# A nanobody against bacterial RsfS

Our starting design is a 126-residue nanobody modelled against RsfS, the bacterial ribosomal silencing factor.

Target sequence: MNNLDIAKAIGKAAQDKKASRLVIQDLRNRSDICDYQVVCSASSDRQTQAICSSIEEYLKKNLQVRPIAIEGKQTGHWILIDYGSVIVHVFLEEIRDYYALEDLWSDADLVHLED

Starting design: QVQLVESGGGSVQAGGSLRLSCAASGNTSNIKVYGWFRQAPGKEREGVAALSLVRREAYYADSVKGRFTVSLDNAKNTVYLQMNSLKPEDTALYYCAASNSLLGLDYQQAKFFDYWGQGTQVTVSA

Every structure and binding effect here is a prediction, presumably a reasonable guess but not a measurement. Numbering runs sequentially along each chain, without an antibody scheme.

The nanobody sits across the target's strands. Its Lys32, in CDR1, and Ser101, in CDR3, both engage target Glu71, while its Leu102 and Leu103 cover the neighbouring surface. In CDR2, Arg55 forms a salt bridge with target Asp82. Binder Tyr59 and Tyr107 meet the target's Asp32–Ile33 loop, and binder Gln109 and Phe112 rest against leucines in a target helix.

## CDR3 and the target's strands

We begin in CDR3 with Leu105→His/Asp106→Asn, which ranks far worse than the start. Both original residues only graze target Ile33, and the variant cannot be placed with confidence, so the contacts leave the drop unexplained.

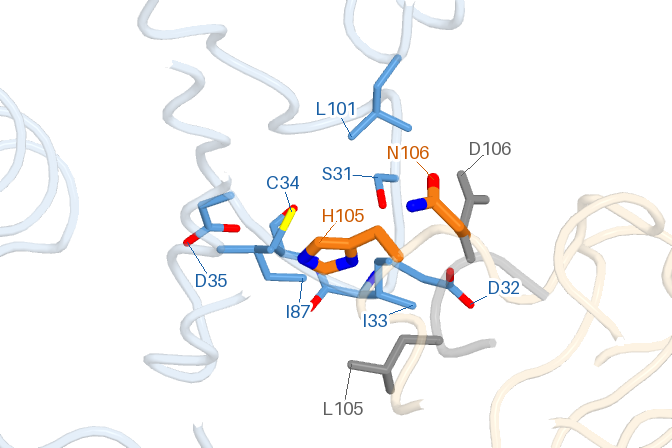
Leu105→His/Asp106→Asn is overlaid on the earlier pose near target Ile33 and Ile87, with old side chains gray, new ones orange and target residues blue. The close-ups each come from a single predicted structure, whose polar contacts are dashed; a bond that most other predictions lack is treated as absent in the text.

Leu102→Tyr, also in CDR3, is predicted to diminish binding sharply. The leucine lies against target Ala69, Glu71 and Leu80. Tyrosine keeps the backbone hydrogen bond to Glu71 but trades packing there for contact with target Asp82, and binder Tyr107 stops resting against target Asp32. The larger ring may fit this surface poorly.

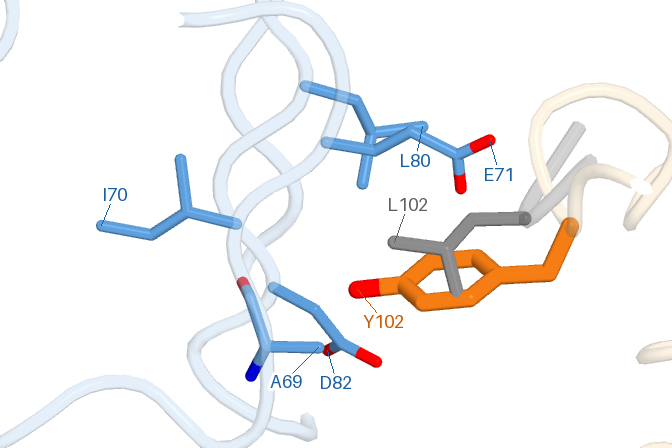
Leu102→Tyr is shown with target Ala69, Glu71, Leu80 and Asp82.

## Around the target's Asp32 loop

The CDR3 pair Tyr107→His/Phe112→Ile scores far below the working design, still our starting sequence. Histidine loses the tyrosine's hydrogen bond to target Asp32 and most of its packing, while isoleucine gives up the phenylalanine's contact with target Leu101. New contacts elsewhere apparently fail to compensate, and either substitution could be responsible.

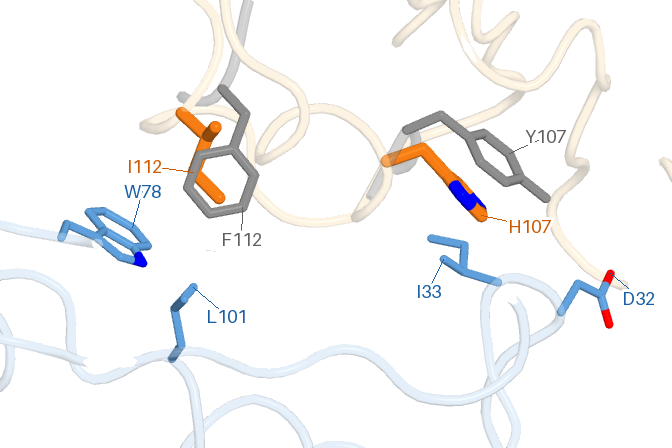
Tyr107→His/Phe112→Ile appears beside target Asp32, Ile33, Trp78 and Leu101.

For Tyr59→His, in CDR2, the predicted effect is strongly negative. Tyrosine covers both target Asp32 and Ile33, whereas histidine reaches only Ile33. The smaller, more polar ring probably covers too little of the loop.

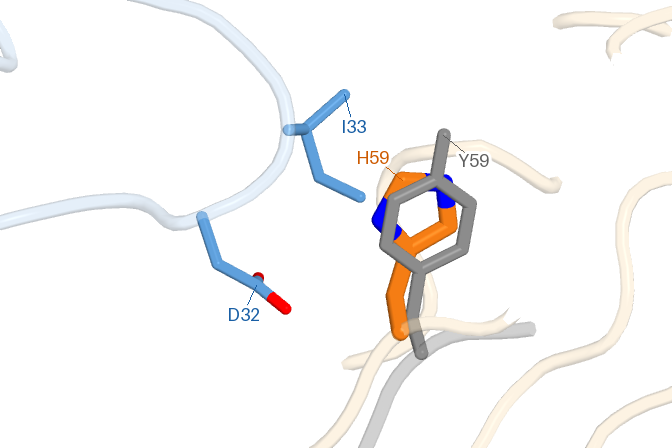
Tyr59→His is drawn with target Asp32 and Ile33.

## Target Glu71 and the helix

Lys32→Asn/Gln109→Met, spanning CDR1 and CDR3, ranks worse. The short, neutral asparagine loses the salt bridge to target Glu71, while methionine meets target Leu104 as glutamine does. The lost charge pair is a plausible cause, though this variant does not isolate it.

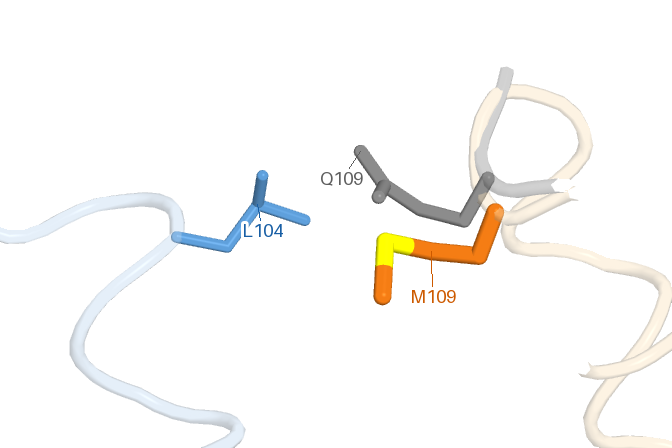
Gln109→Met is shown beside target Leu104.

Ser101→Arg, in CDR3, scores far below the working design. Serine hydrogen-bonds to target Glu71, and with arginine no reliable pose emerges. A positive charge might seem to suit a glutamate, but perhaps there is room here only for a small side chain.

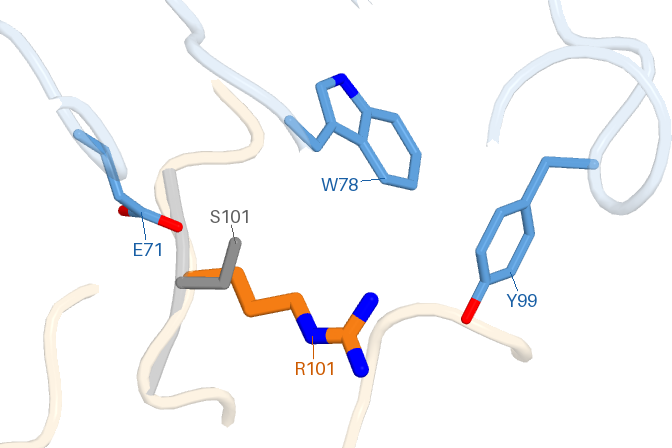
Ser101→Arg is laid onto the earlier pose near target Glu71, Trp78 and Tyr99.

With Leu102→Pro/Gln109→Asp, predicted binding falls steeply. The variant has no dependable pose to inspect. Proline lacks a backbone NH and restricts the loop, so it could disrupt the backbone bond to target Glu71. Aspartate, meanwhile, would put a charge beside the target's hydrophobic Leu104.

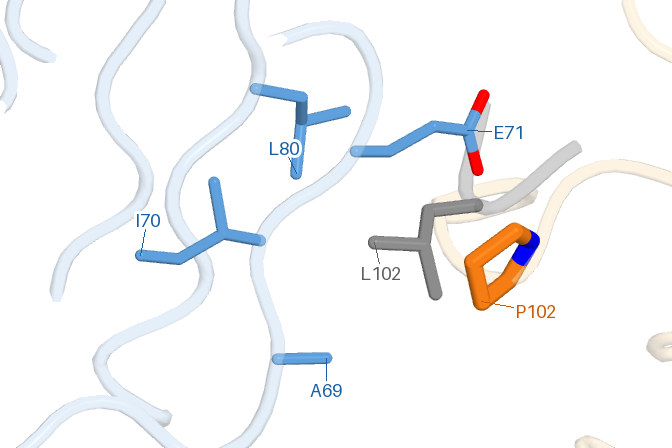
Leu102→Pro is superimposed on the earlier pose by target Ala69, Glu71 and Leu80.

Asn30→Asp/Lys111→Arg, in CDR1 and CDR3, ranks better. Binder position 30 makes no lasting target contact either way. Lys111 only brushes target Tyr99 and Leu104, but arginine hydrogen-bonds to the Tyr99 backbone. Its broad guanidinium group may account for the gain, although the substitutions are not tested apart. Both enter the working design.

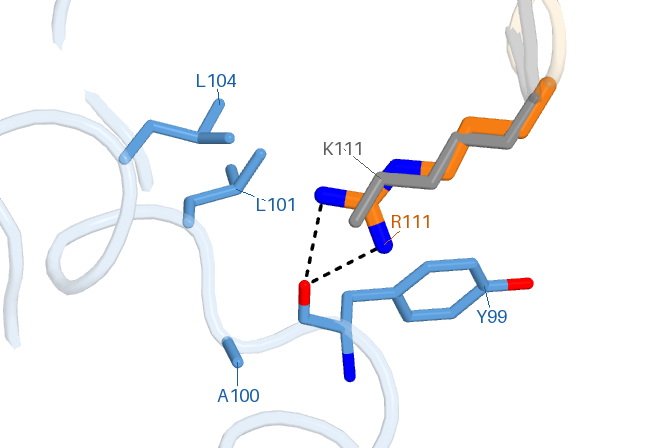
Lys111→Arg appears with target Tyr99, Leu101 and Leu104.

## Between the target's loop and helix

The CDR3 variant Asn100→Glu/Tyr107→Phe ranks about level with the working design. Binder position 100 stays at the fringe of target Glu71. Phenylalanine keeps the packing against target Ile33 but loses the contacts with Asp32. That aspartate gains a salt bridge to binder Lys65, along with a like-charged neighbour in binder Asp62. Gains and losses may cancel, and neither substitution is kept.

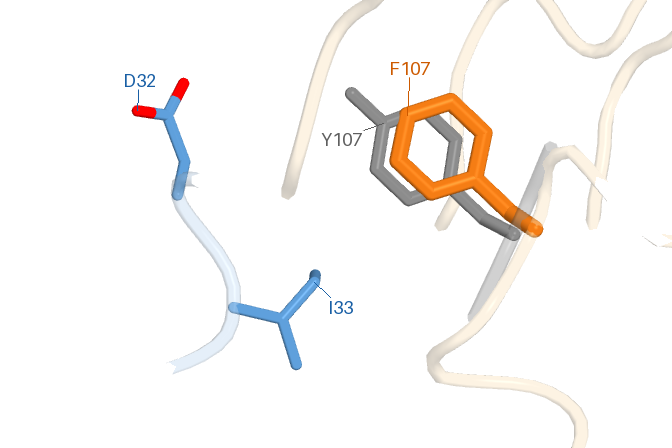
Tyr107→Phe is shown next to target Asp32 and Ile33.

Asp106→Glu, in CDR3, is predicted to boost binding. Aspartate scarcely reaches target Ile33, whereas glutamate settles against it. The charge is unchanged, so the extra methylene probably helps through reach. Glu106 is carried forward.

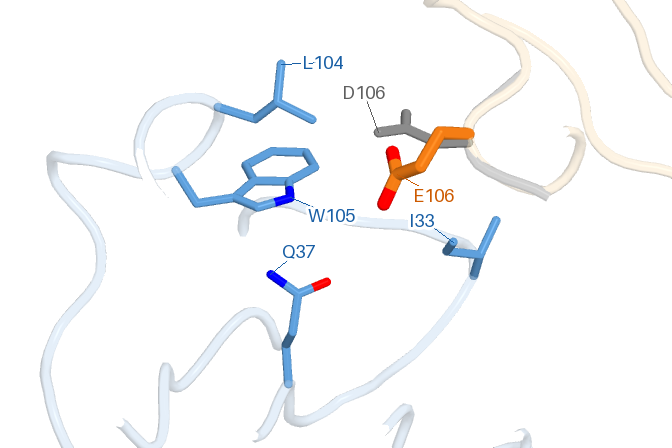
Asp106→Glu is drawn among target Ile33, Gln37, Leu104 and Trp105.

Back in CDR2, Tyr59→Trp ranks far worse. Tryptophan gains a hydrogen bond to target Asp32 but leaves Ile33, and binder Tyr107 loses both its bond and its packing with Asp32. The bulkier ring seems to gain one contact at the expense of a shared hold on the loop.

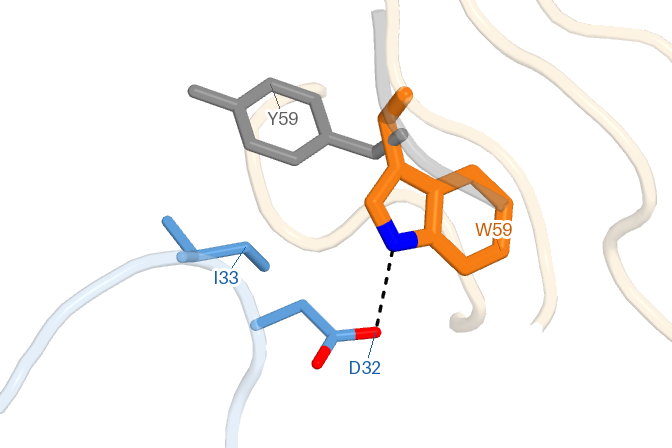
Tyr59→Trp appears alongside target Asp32 and Ile33.

The predicted effect of Gln109→Trp/Arg111→Leu, in CDR3, is strongly negative. Tryptophan still meets target Leu104. Leucine only skims target Tyr99, but so does arginine in the current working design. The clearer losses lie nearby, where binder Glu106 and Tyr107 give up packing against target Ile33 and Asp32, respectively. One or both substitutions may unsettle CDR3.

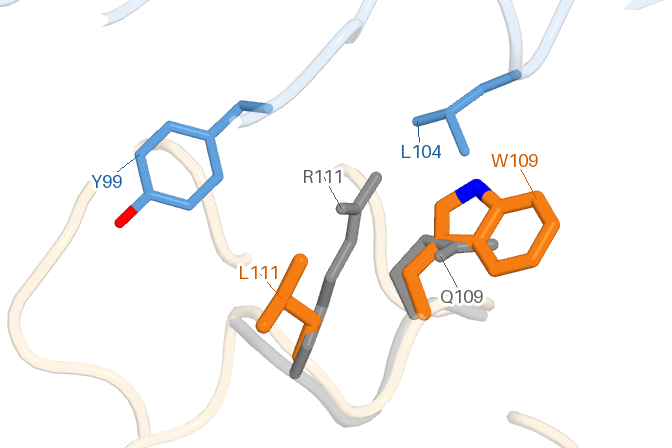
Gln109→Trp/Arg111→Leu is shown with target Tyr99 and Leu104.

Val54→Gly/Tyr107→Arg, in CDR2 and CDR3, scores far below the working design. Glycine removes a marginal contact with target Ile68 and Ala69. Arginine makes a salt bridge to target Asp32 but lacks the tyrosine's packing. The pose shifts and binder Leu102 comes away from target Ala69, suggesting a poorer overall fit despite the new charge pair.

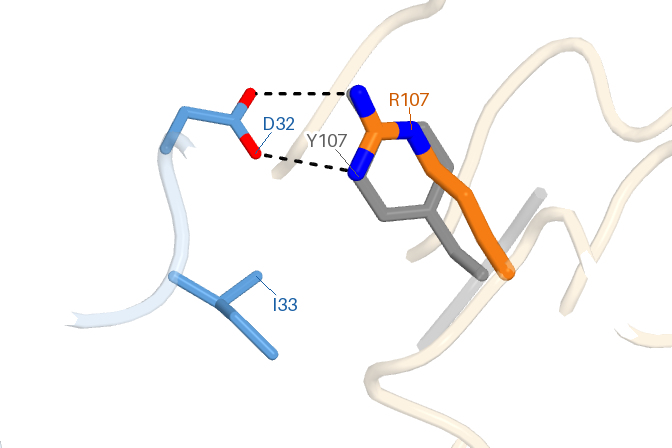
Tyr107→Arg is drawn near target Asp32 and Ile33.

Ser101→Trp/Tyr107→Arg is expected to diminish binding greatly. It replaces side chains that hydrogen-bond to target Glu71 and Asp32, and no trustworthy pose results. Tryptophan may crowd the serine's site, but we cannot separate its effect from that of arginine.

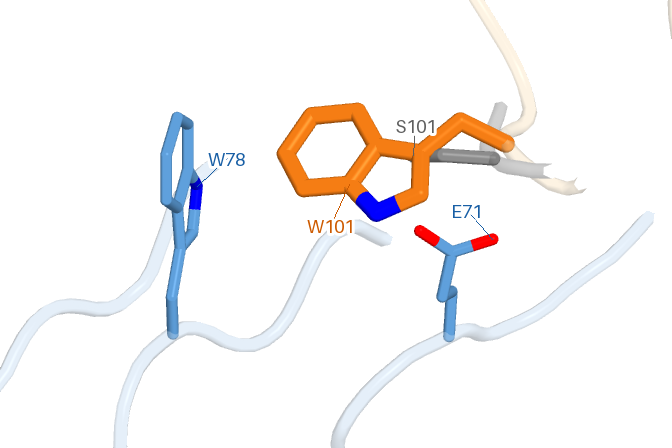
Ser101→Trp is placed on the earlier pose beside target Glu71 and Trp78.

Ile31→Thr/Glu106→Tyr, in CDR1 and CDR3, scores above the working design. Binder position 31 has no stable target contact before or after. Where glutamate lies against target Ile33 alone, tyrosine also reaches target Gln37, His89, Leu101 and Trp105, hydrogen-bonding to Gln37 and His89. A ring with a polar tip seems well suited to this mixed pocket, though Thr31 may contribute too.

Elsewhere, the backbone of binder Tyr60 bonds to target Asp32, binder Arg111 regains its bond to target Tyr99, and binder Phe112 meets target Trp78. Both substitutions are kept.

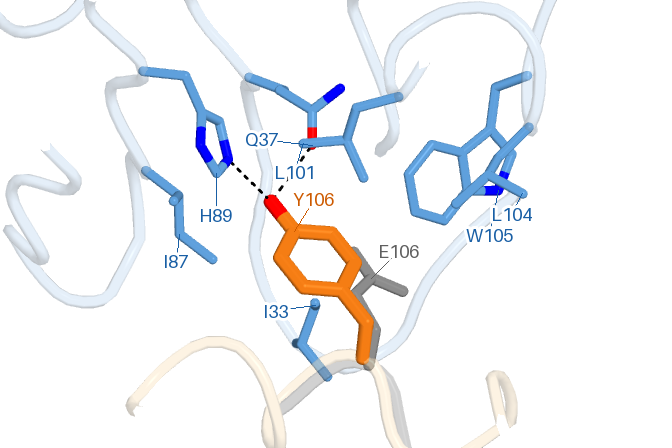
Glu106→Tyr is shown among target Ile33, Gln37, His89, Leu101 and Trp105.

## The whole interface

That variant is the best overall, ranking far better than the start with a confidently predicted interface. It carries Asn30→Asp/Ile31→Thr/Asp106→Tyr/Lys111→Arg.

Final design: QVQLVESGGGSVQAGGSLRLSCAASGNTSDTKVYGWFRQAPGKEREGVAALSLVRREAYYADSVKGRFTVSLDNAKNTVYLQMNSLKPEDTALYYCAASNSLLGLYYQQARFFDYWGQGTQVTVSA

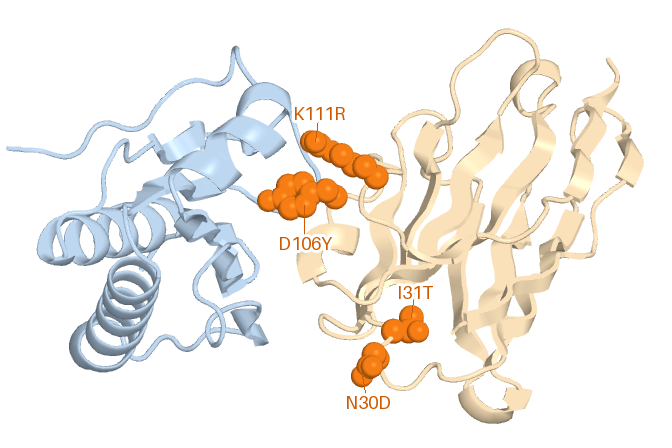
The final complex has the target in pale blue, the binder in pale orange and side chains that differ from the start as orange spheres.

So what does RsfS want from a binder? Along its strands, the predictions favor a small hydrogen-bonding residue at binder position 101 and a leucine at 102 whose backbone can bond to target Glu71. Binder Arg55 and Leu103 also carry this part of the interface, although no variant tests them.

At the target's Asp32–Ile33 loop, they favor tyrosine at binder position 59 and a six-membered aromatic ring at 107, where phenylalanine appears tolerable. At binder position 106 they favor reach, with tyrosine supplying both packing and hydrogen bonds. Near the target helix, the preferred binder set is Gln109, Arg111 and Phe112, on evidence from paired substitutions only.

The changes to avoid, according to these predictions, are bulk at binder position 101, tyrosine or proline at 102, histidine or tryptophan at 59, and probably histidine or arginine at 107. A new hydrogen bond or salt bridge seems a poor trade when it costs the packing around it.